# Editing a nanobody against an Acetobacter single-stranded DNA-binding protein

Target, the single-stranded DNA-binding protein from Acetobacter: MPSVHVLTGHIGKNPEVHTFESGKQKASFSVAVNAGYMKDGEWQDETDWHDVVTFSPELIEKLTANPVKGRLVQVTGPLKPRKYTKQGESSPRTSWETIAFSRASVVFLGGKNTENDGGDNAG

Starting nanobody (VHH): QVQLQESGGGLVQAGGSLRLSCAASGTIDNIFWMGWYRQAPGKEREFVAAINSVGNPFYADSVKGRFTISRDNAKNTVYLQMNSLKPEDTAVYYCAVSAFGGDSPDPERYWGQGTQVTVSS

This is the structural model for those sequences.
């Protein structure tokens, strides 16, 4: 059974979309998870940032139909390492990404009930 | 941009209860957490309680078991139920909200004007 990473937090910036030579697309965004905690009687107002990527055309359409910066979401998918080397560096770096496979892998939480009548047709 | 309206402060005898409210307006979907700080005369402002956007609460040790933070997402309102009040709880209580806004990638903090809570012995 593969691992599953579940994130609940706020999208930081609108997703970046990249189109490959084949015409396939990848969308990337980050999710701010509230990691606030008490340490030695002091409140630590901290934010954990998590990277999310998707190759799903249906999910990319969902994420780009309207601005999503700041929206509360739940993201479900495996956590995968990605190795890369920055130009000018000799050592590889590792980034960790949550892979969102389908439209259902990102669920918008909260929001306005007065504007809810348009949400289902994007499906 | 978030605007805050506080209510519920007042005078109460030791052992009594009060319920503070703070209604937020503006960019409601972007609120990262809501909470309460307090400042007694001659002291620094201190953390009391916070509740994040998914409802997980956090408390200062001095108020655990006596205070309960909650939020009503439909009204974008945070509440602080304060039970078993002690004279040392006397302070101005400030609503605080952390929310995404402006050009910063990080959430920014917004403050209410404060409401006085006085606990007499």

The site spans target strand residues T8, H10, I11, A32 to N34, M38, W43, T47, W49 and G70 to L72, with loop residues G12, G36, D45 and K69. Numbering is sequential along each chain and follows no antibody scheme. All structures and binding outcomes here are model predictions, and experiments could disagree.

Every edit is to the nanobody, and each mutant is built on the current lead, the best design so far, and compared with it. The starting nanobody is the first lead.

## 1. S53A and F58Y

Introducing S53A and F58Y gives much looser predicted binding. In the lead's CDR2, S53 hydrogen-bonds to target H10 and rests against target L72, while F58 lies against target W43. Alanine removes a hydrogen-bonding hydroxyl, and tyrosine adds one at an aromatic contact. The mutant has no reliable pose, so its contacts cannot be read and neither edit can be singled out. Both are dropped.

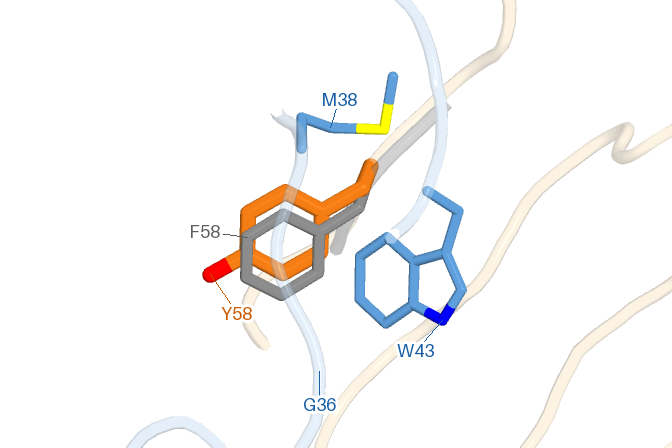
F58Y near target G36, M38 and W43, with the old side chain in gray, the new one in orange and target residues in blue. Throughout, dashed lines are the polar contacts of just the one model drawn; the text goes by what most predictions agree on, which may be fewer bonds.

## 2. D29E and S53Q

Predicted affinity after D29E and S53Q stands far below that of the current lead. D29, in CDR1, hydrogen-bonds to the backbone of target G111, and glutamate keeps its charge on a longer arm. Glutamine is much larger than the serine beside target H10. Either could upset a short-range hydrogen bond, but the model finds no dependable placement from which to judge. The lead is unchanged.

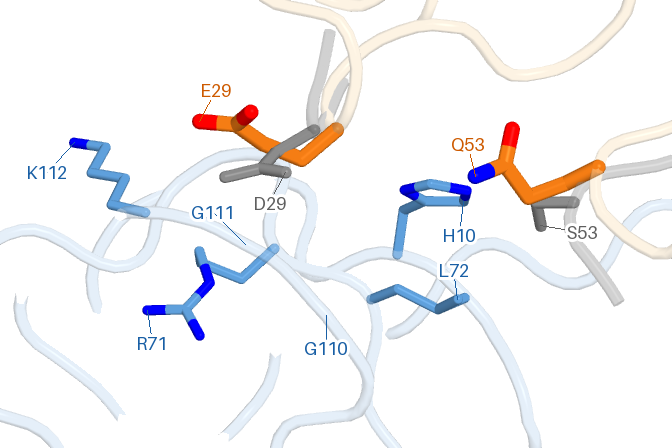
D29E and S53Q with target H10, R71, L72 and G110 to K112.

## 3. N52D

With N52D, predicted binding moves upward. N52, in CDR2, only grazes target N34, whereas D52 hydrogen-bonds to it. Aspartate is nearly the same shape as asparagine, and its charged carboxylate is a stronger acceptor for the target's amide, which probably explains the gain. This mutant becomes the current lead.

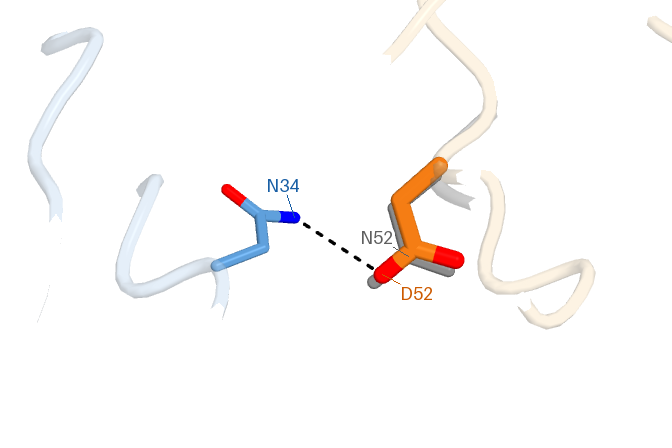
N52D beside target N34.

## 4. S98K and D103G

If we introduce S98K and D103G, the model predicts tighter binding. Both lie in CDR3. S98 has no consistent target contact, but K98 reaches target D45 and forms a salt bridge. Position 103 only brushes target K69 before and after, while the nanobody's D29 gains a salt bridge to that lysine. The new charge pairs are a plausible cause, though neither edit is tested alone. Both carry forward into the new lead.

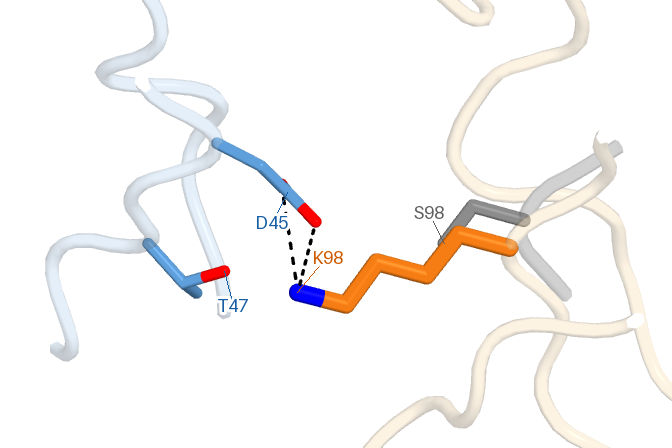
S98K with target D45 and T47.

## 5. N30M and G102Y

Computed affinity after N30M and G102Y falls well short of the current lead's. In CDR1, M30 keeps N30's contact with target H10 and G70 but loses its hydrogen bond to the G70 backbone. In CDR3, G102's backbone hydrogen bond to target K69 disappears with tyrosine, as does the one from neighbouring S104. Nanobody F100 gains contact with target W49. The loop may need glycine's flexibility to present its backbone to K69, although the two edits cannot be separated. Neither is kept.

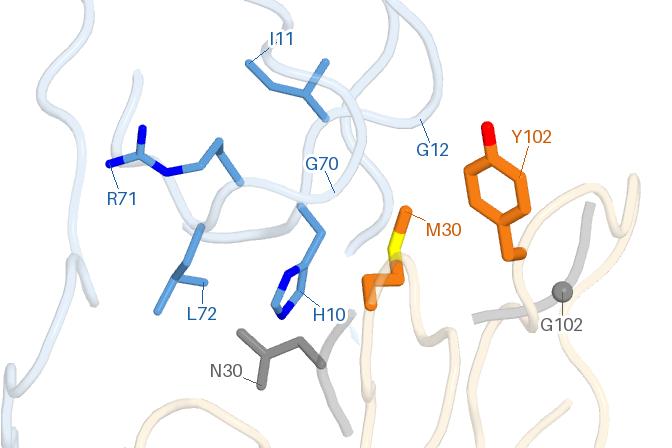
N30M and G102Y with target H10, I11, G12, G70, R71 and L72.

## 6. F32L and G102N

For F32L with G102N, the predicted direction is downward. The F32 ring in CDR1 covers target H10, A32, V33, N34 and T47, while leucine retains only H10. N102 loses glycine's backbone bond to target K69. Elsewhere, nanobody I31, S53 and F100 gain contacts, but D29 loses its salt bridge and N30 its hold on target H10 and the G70 backbone. Reduced coverage and a disturbed loop could both contribute. The lead stays.

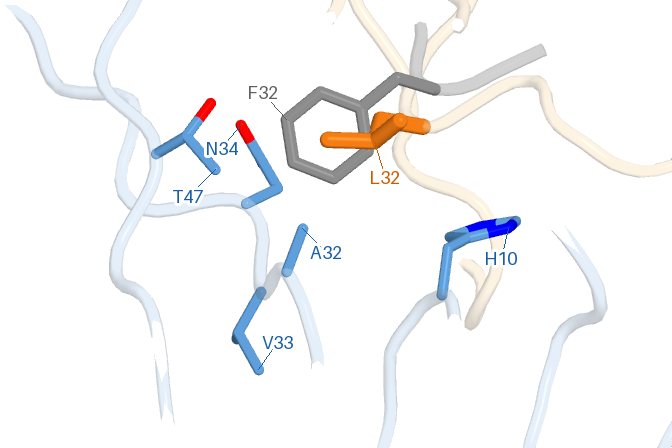
F32L with target H10, A32, V33, N34 and T47.

## 7. S104D

Introducing S104D in CDR3 loosens predicted binding. Both serine and aspartate hydrogen-bond to target K69 through their backbone, and the added negative charge yields no salt bridge. The contacts do not explain the loss, and S104 is retained.

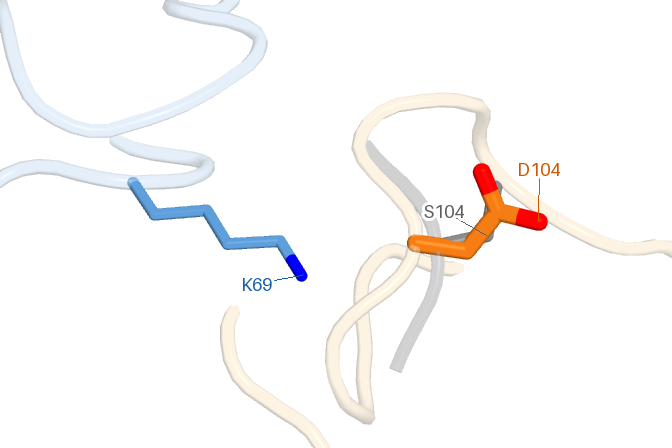
S104D beside target K69.

## 8. D29Y

Modelled affinity after D29Y stands below that of the current lead. The aspartate's salt bridge to target K69 is gone, and tyrosine only skims target N113. Trading a charge pair for a ring with little to rest on is the likely cost. D29 stays.

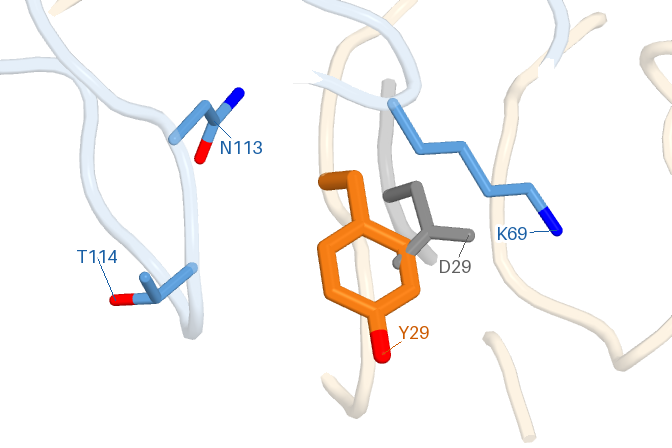
D29Y with target K69, N113 and T114.

## 9. V54L and S104D

With V54L and S104D, predicted binding goes down. V54, in CDR2, sits against target L72, and the longer leucine also reaches target T8. D104 keeps the backbone bond to target K69. Since S104D is unfavorable alone, it may account for this result too. Neither edit carries forward.

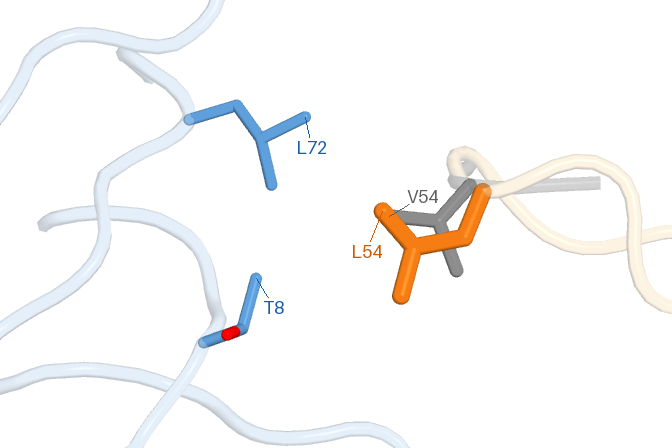
V54L with target T8 and L72.

## 10. V54L and D106S

If we introduce V54L and D106S, predicted binding holds about steady. L54 again adds target T8 to its contact with L72, while position 106 in CDR3 stays at the fringe of target W49. Unless the edits offset each other, leucine is tolerated and its extra contact buys little. The lead is unchanged.

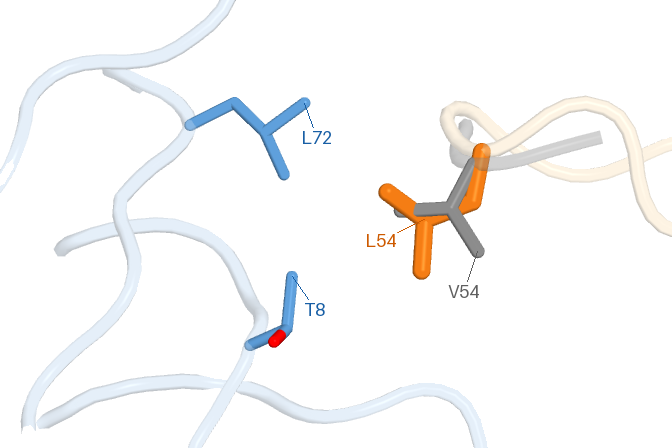
V54L beside target T8 and L72.

## 11. Y59S

Predicted affinity after Y59S is roughly level with the current lead's. This CDR2 position has only a glancing contact with target M38 as either residue, so the ring seems to contribute little. The edit is not adopted.

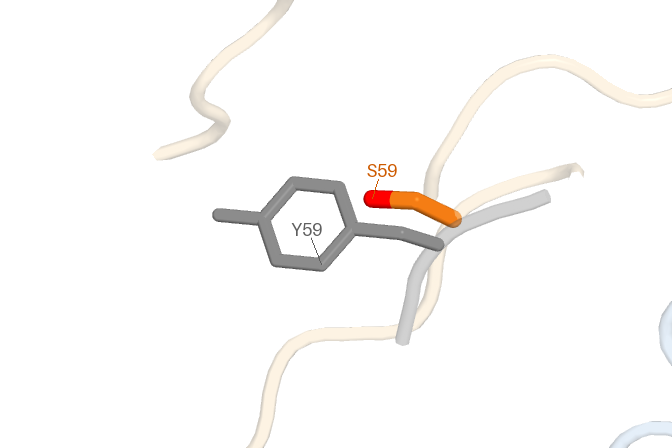
Y59S, with no target residue close enough to be drawn.

## 12. D29Y and Y59M

For D29Y with Y59M, computed binding heads downward. Y29 gives up the salt bridge to target K69 and finds no stable partner, while M59 remains marginal to target M38. Nanobody N30 also slips off target H10, and P105 off target K13. D29Y is the likelier cause, given its result alone. Both edits are dropped.

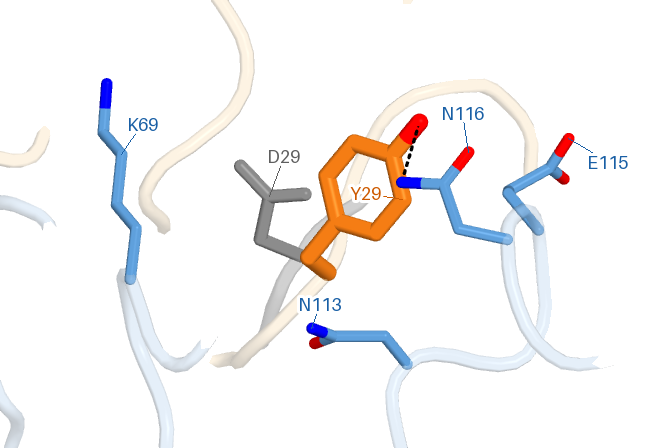
D29Y with target K69, N113, E115 and N116.

## 13. D52G

Introducing D52G gives far looser predicted binding. Glycine has no side chain to hydrogen-bond or nestle against target N34. Nanobody V54 leaves target L72 and P105 leaves target K13, and new contacts from F58 and F100 do not make up the difference. Together with mutant 3, this suggests that the bond to N34 helps seat CDR2. D52 stays.

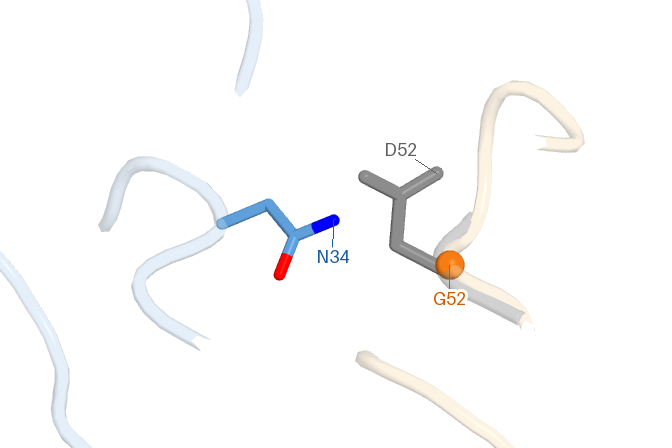
D52G beside target N34.

## 14. S53Q and S104T

Expected affinity after S53Q and S104T stands far below the current lead's. Q53 loses serine's hydrogen bond to target H10, and T104 loses the backbone bond to target K69. Nanobody D52 no longer bonds to target N34, V54 leaves target L72 and F32 leaves target V33, though F100 gains target G12 and W49. Glutamine may be too long for this spot, displacing CDR2, but threonine could share the blame. Neither is kept.

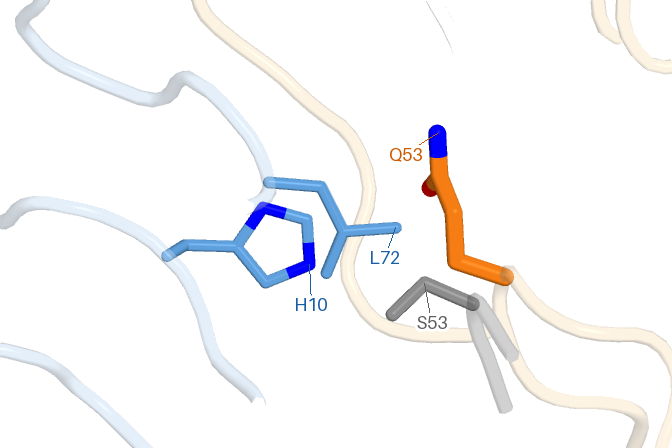
S53Q with target H10 and L72.

## 15. R109K

With R109K, predicted binding shows no clear movement. Lysine at this CDR3 position keeps the salt bridge to target D45 while losing arginine's close packing against it. Either positive side chain appears to serve, and the lead keeps R109.

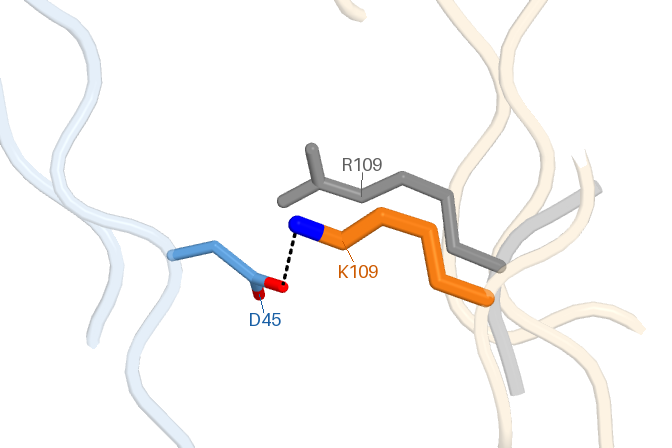
R109K beside target D45.

## 16. D29S and F32L

If we introduce D29S and F32L, the model predicts much weaker binding. S29 loses the salt bridge to target K69, and L32 again contacts only target H10. Nanobody D52's hydrogen bond to target N34 goes, as do the backbone bonds from G102 and S104 to K69, while F100 gains target W49. Weakening both CDR1 positions seems to unsettle the other loops. The lead stands.

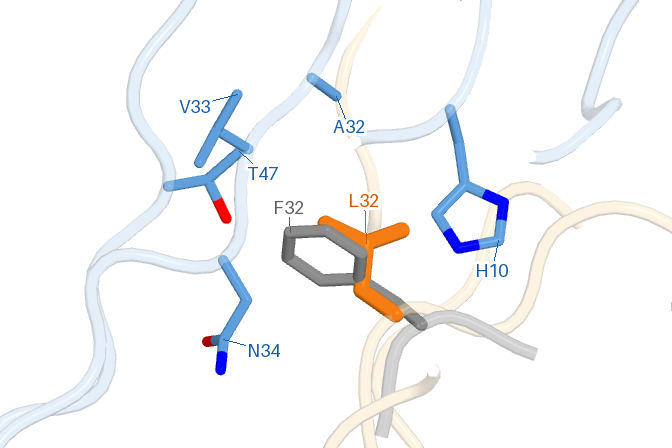
F32L with target H10, A32 to N34 and T47.

## 17. F32S

Modelled affinity after F32S lies far below that of the current lead. Serine only grazes target H10 and N34, vacating the patch the ring covers. Nanobody S53 gains contact with target L72, but D52 loses its bond to target N34, G102 its bond to target K69, and P105 its contact with target K13. This single edit suggests that F32 supports the interface well beyond its own contacts. F32 stays.

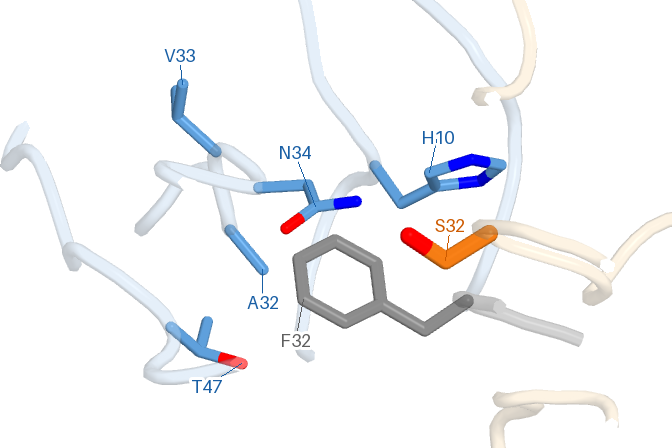
F32S with target H10, A32, V33, N34 and T47.

## 18. N30G and E108K

For N30G with E108K, the predicted direction is upward. G30 gives up asparagine's contact with target H10 and its hydrogen bond to the target G70 backbone. Position 108 in CDR3 has no lasting target contact as either residue, and nanobody P105 loses target K13. The contacts do not explain the gain. Glycine may relax CDR1, or the charge reversal may act at a distance, but neither is isolated. Both edits enter the new lead.

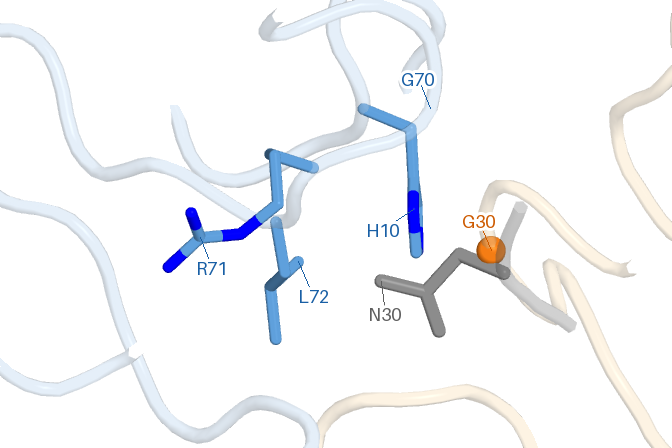
N30G with target H10, G70, R71 and L72.

## The final design

Mutant 18 is the best design overall, carrying N30G, N52D, S98K, D103G and E108K. Its modelled interface is confident, and its predicted binding is far better than the starting nanobody's.

Final sequence: QVQLQESGGGLVQAGGSLRLSCAASGTIDGIFWMGWYRQAPGKEREFVAAIDSVGNPFYADSVKGRFTISRDNAKNTVYLQMNSLKPEDTAVYYCAVKAFGGGSPDPKRYWGQGTQVTVSS

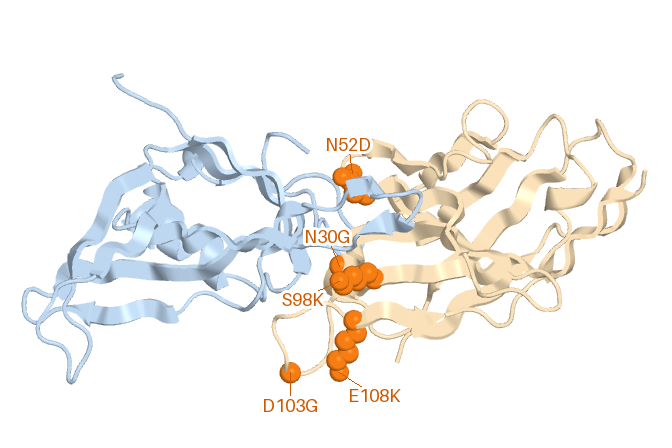
The final complex, with the target in pale blue, the nanobody in pale orange and side chains that differ from the start as orange spheres.

## What this target wants

The predictions favor a broad aromatic side chain at nanobody position 32, covering target H10, A32 to N34 and T47. Beside it, they favor aspartate at 52 to hydrogen-bond with target N34, and a small hydroxyl at 53 for target H10. Every mutant replacing S53 fares much worse in the model, though each carries a second edit.

Around target D45, the favored arrangement is lysine at nanobody position 98, arginine or lysine at 109, and a hydrogen bond from W33. Target K69 is best served by aspartate at nanobody position 29 and the backbones of G102 and S104, although the final model shows D29 resting against K69 without the earlier salt bridge.

Nonpolar nanobody residues complete the interface: F47 and F58 at target W43, V54 at target L72, F100 at target H10, A32 and G70, and P107 at target W49. Most are not probed individually. Nanobody positions 54, 59 and 106 appear tolerant, and G30 and K108 are supported only as a pair.

The predictions argue against shrinking the nanobody's F32, stripping the side chain from D52, removing D29's charge or placing aspartate at 104, and, less directly, against replacing S53 or G102.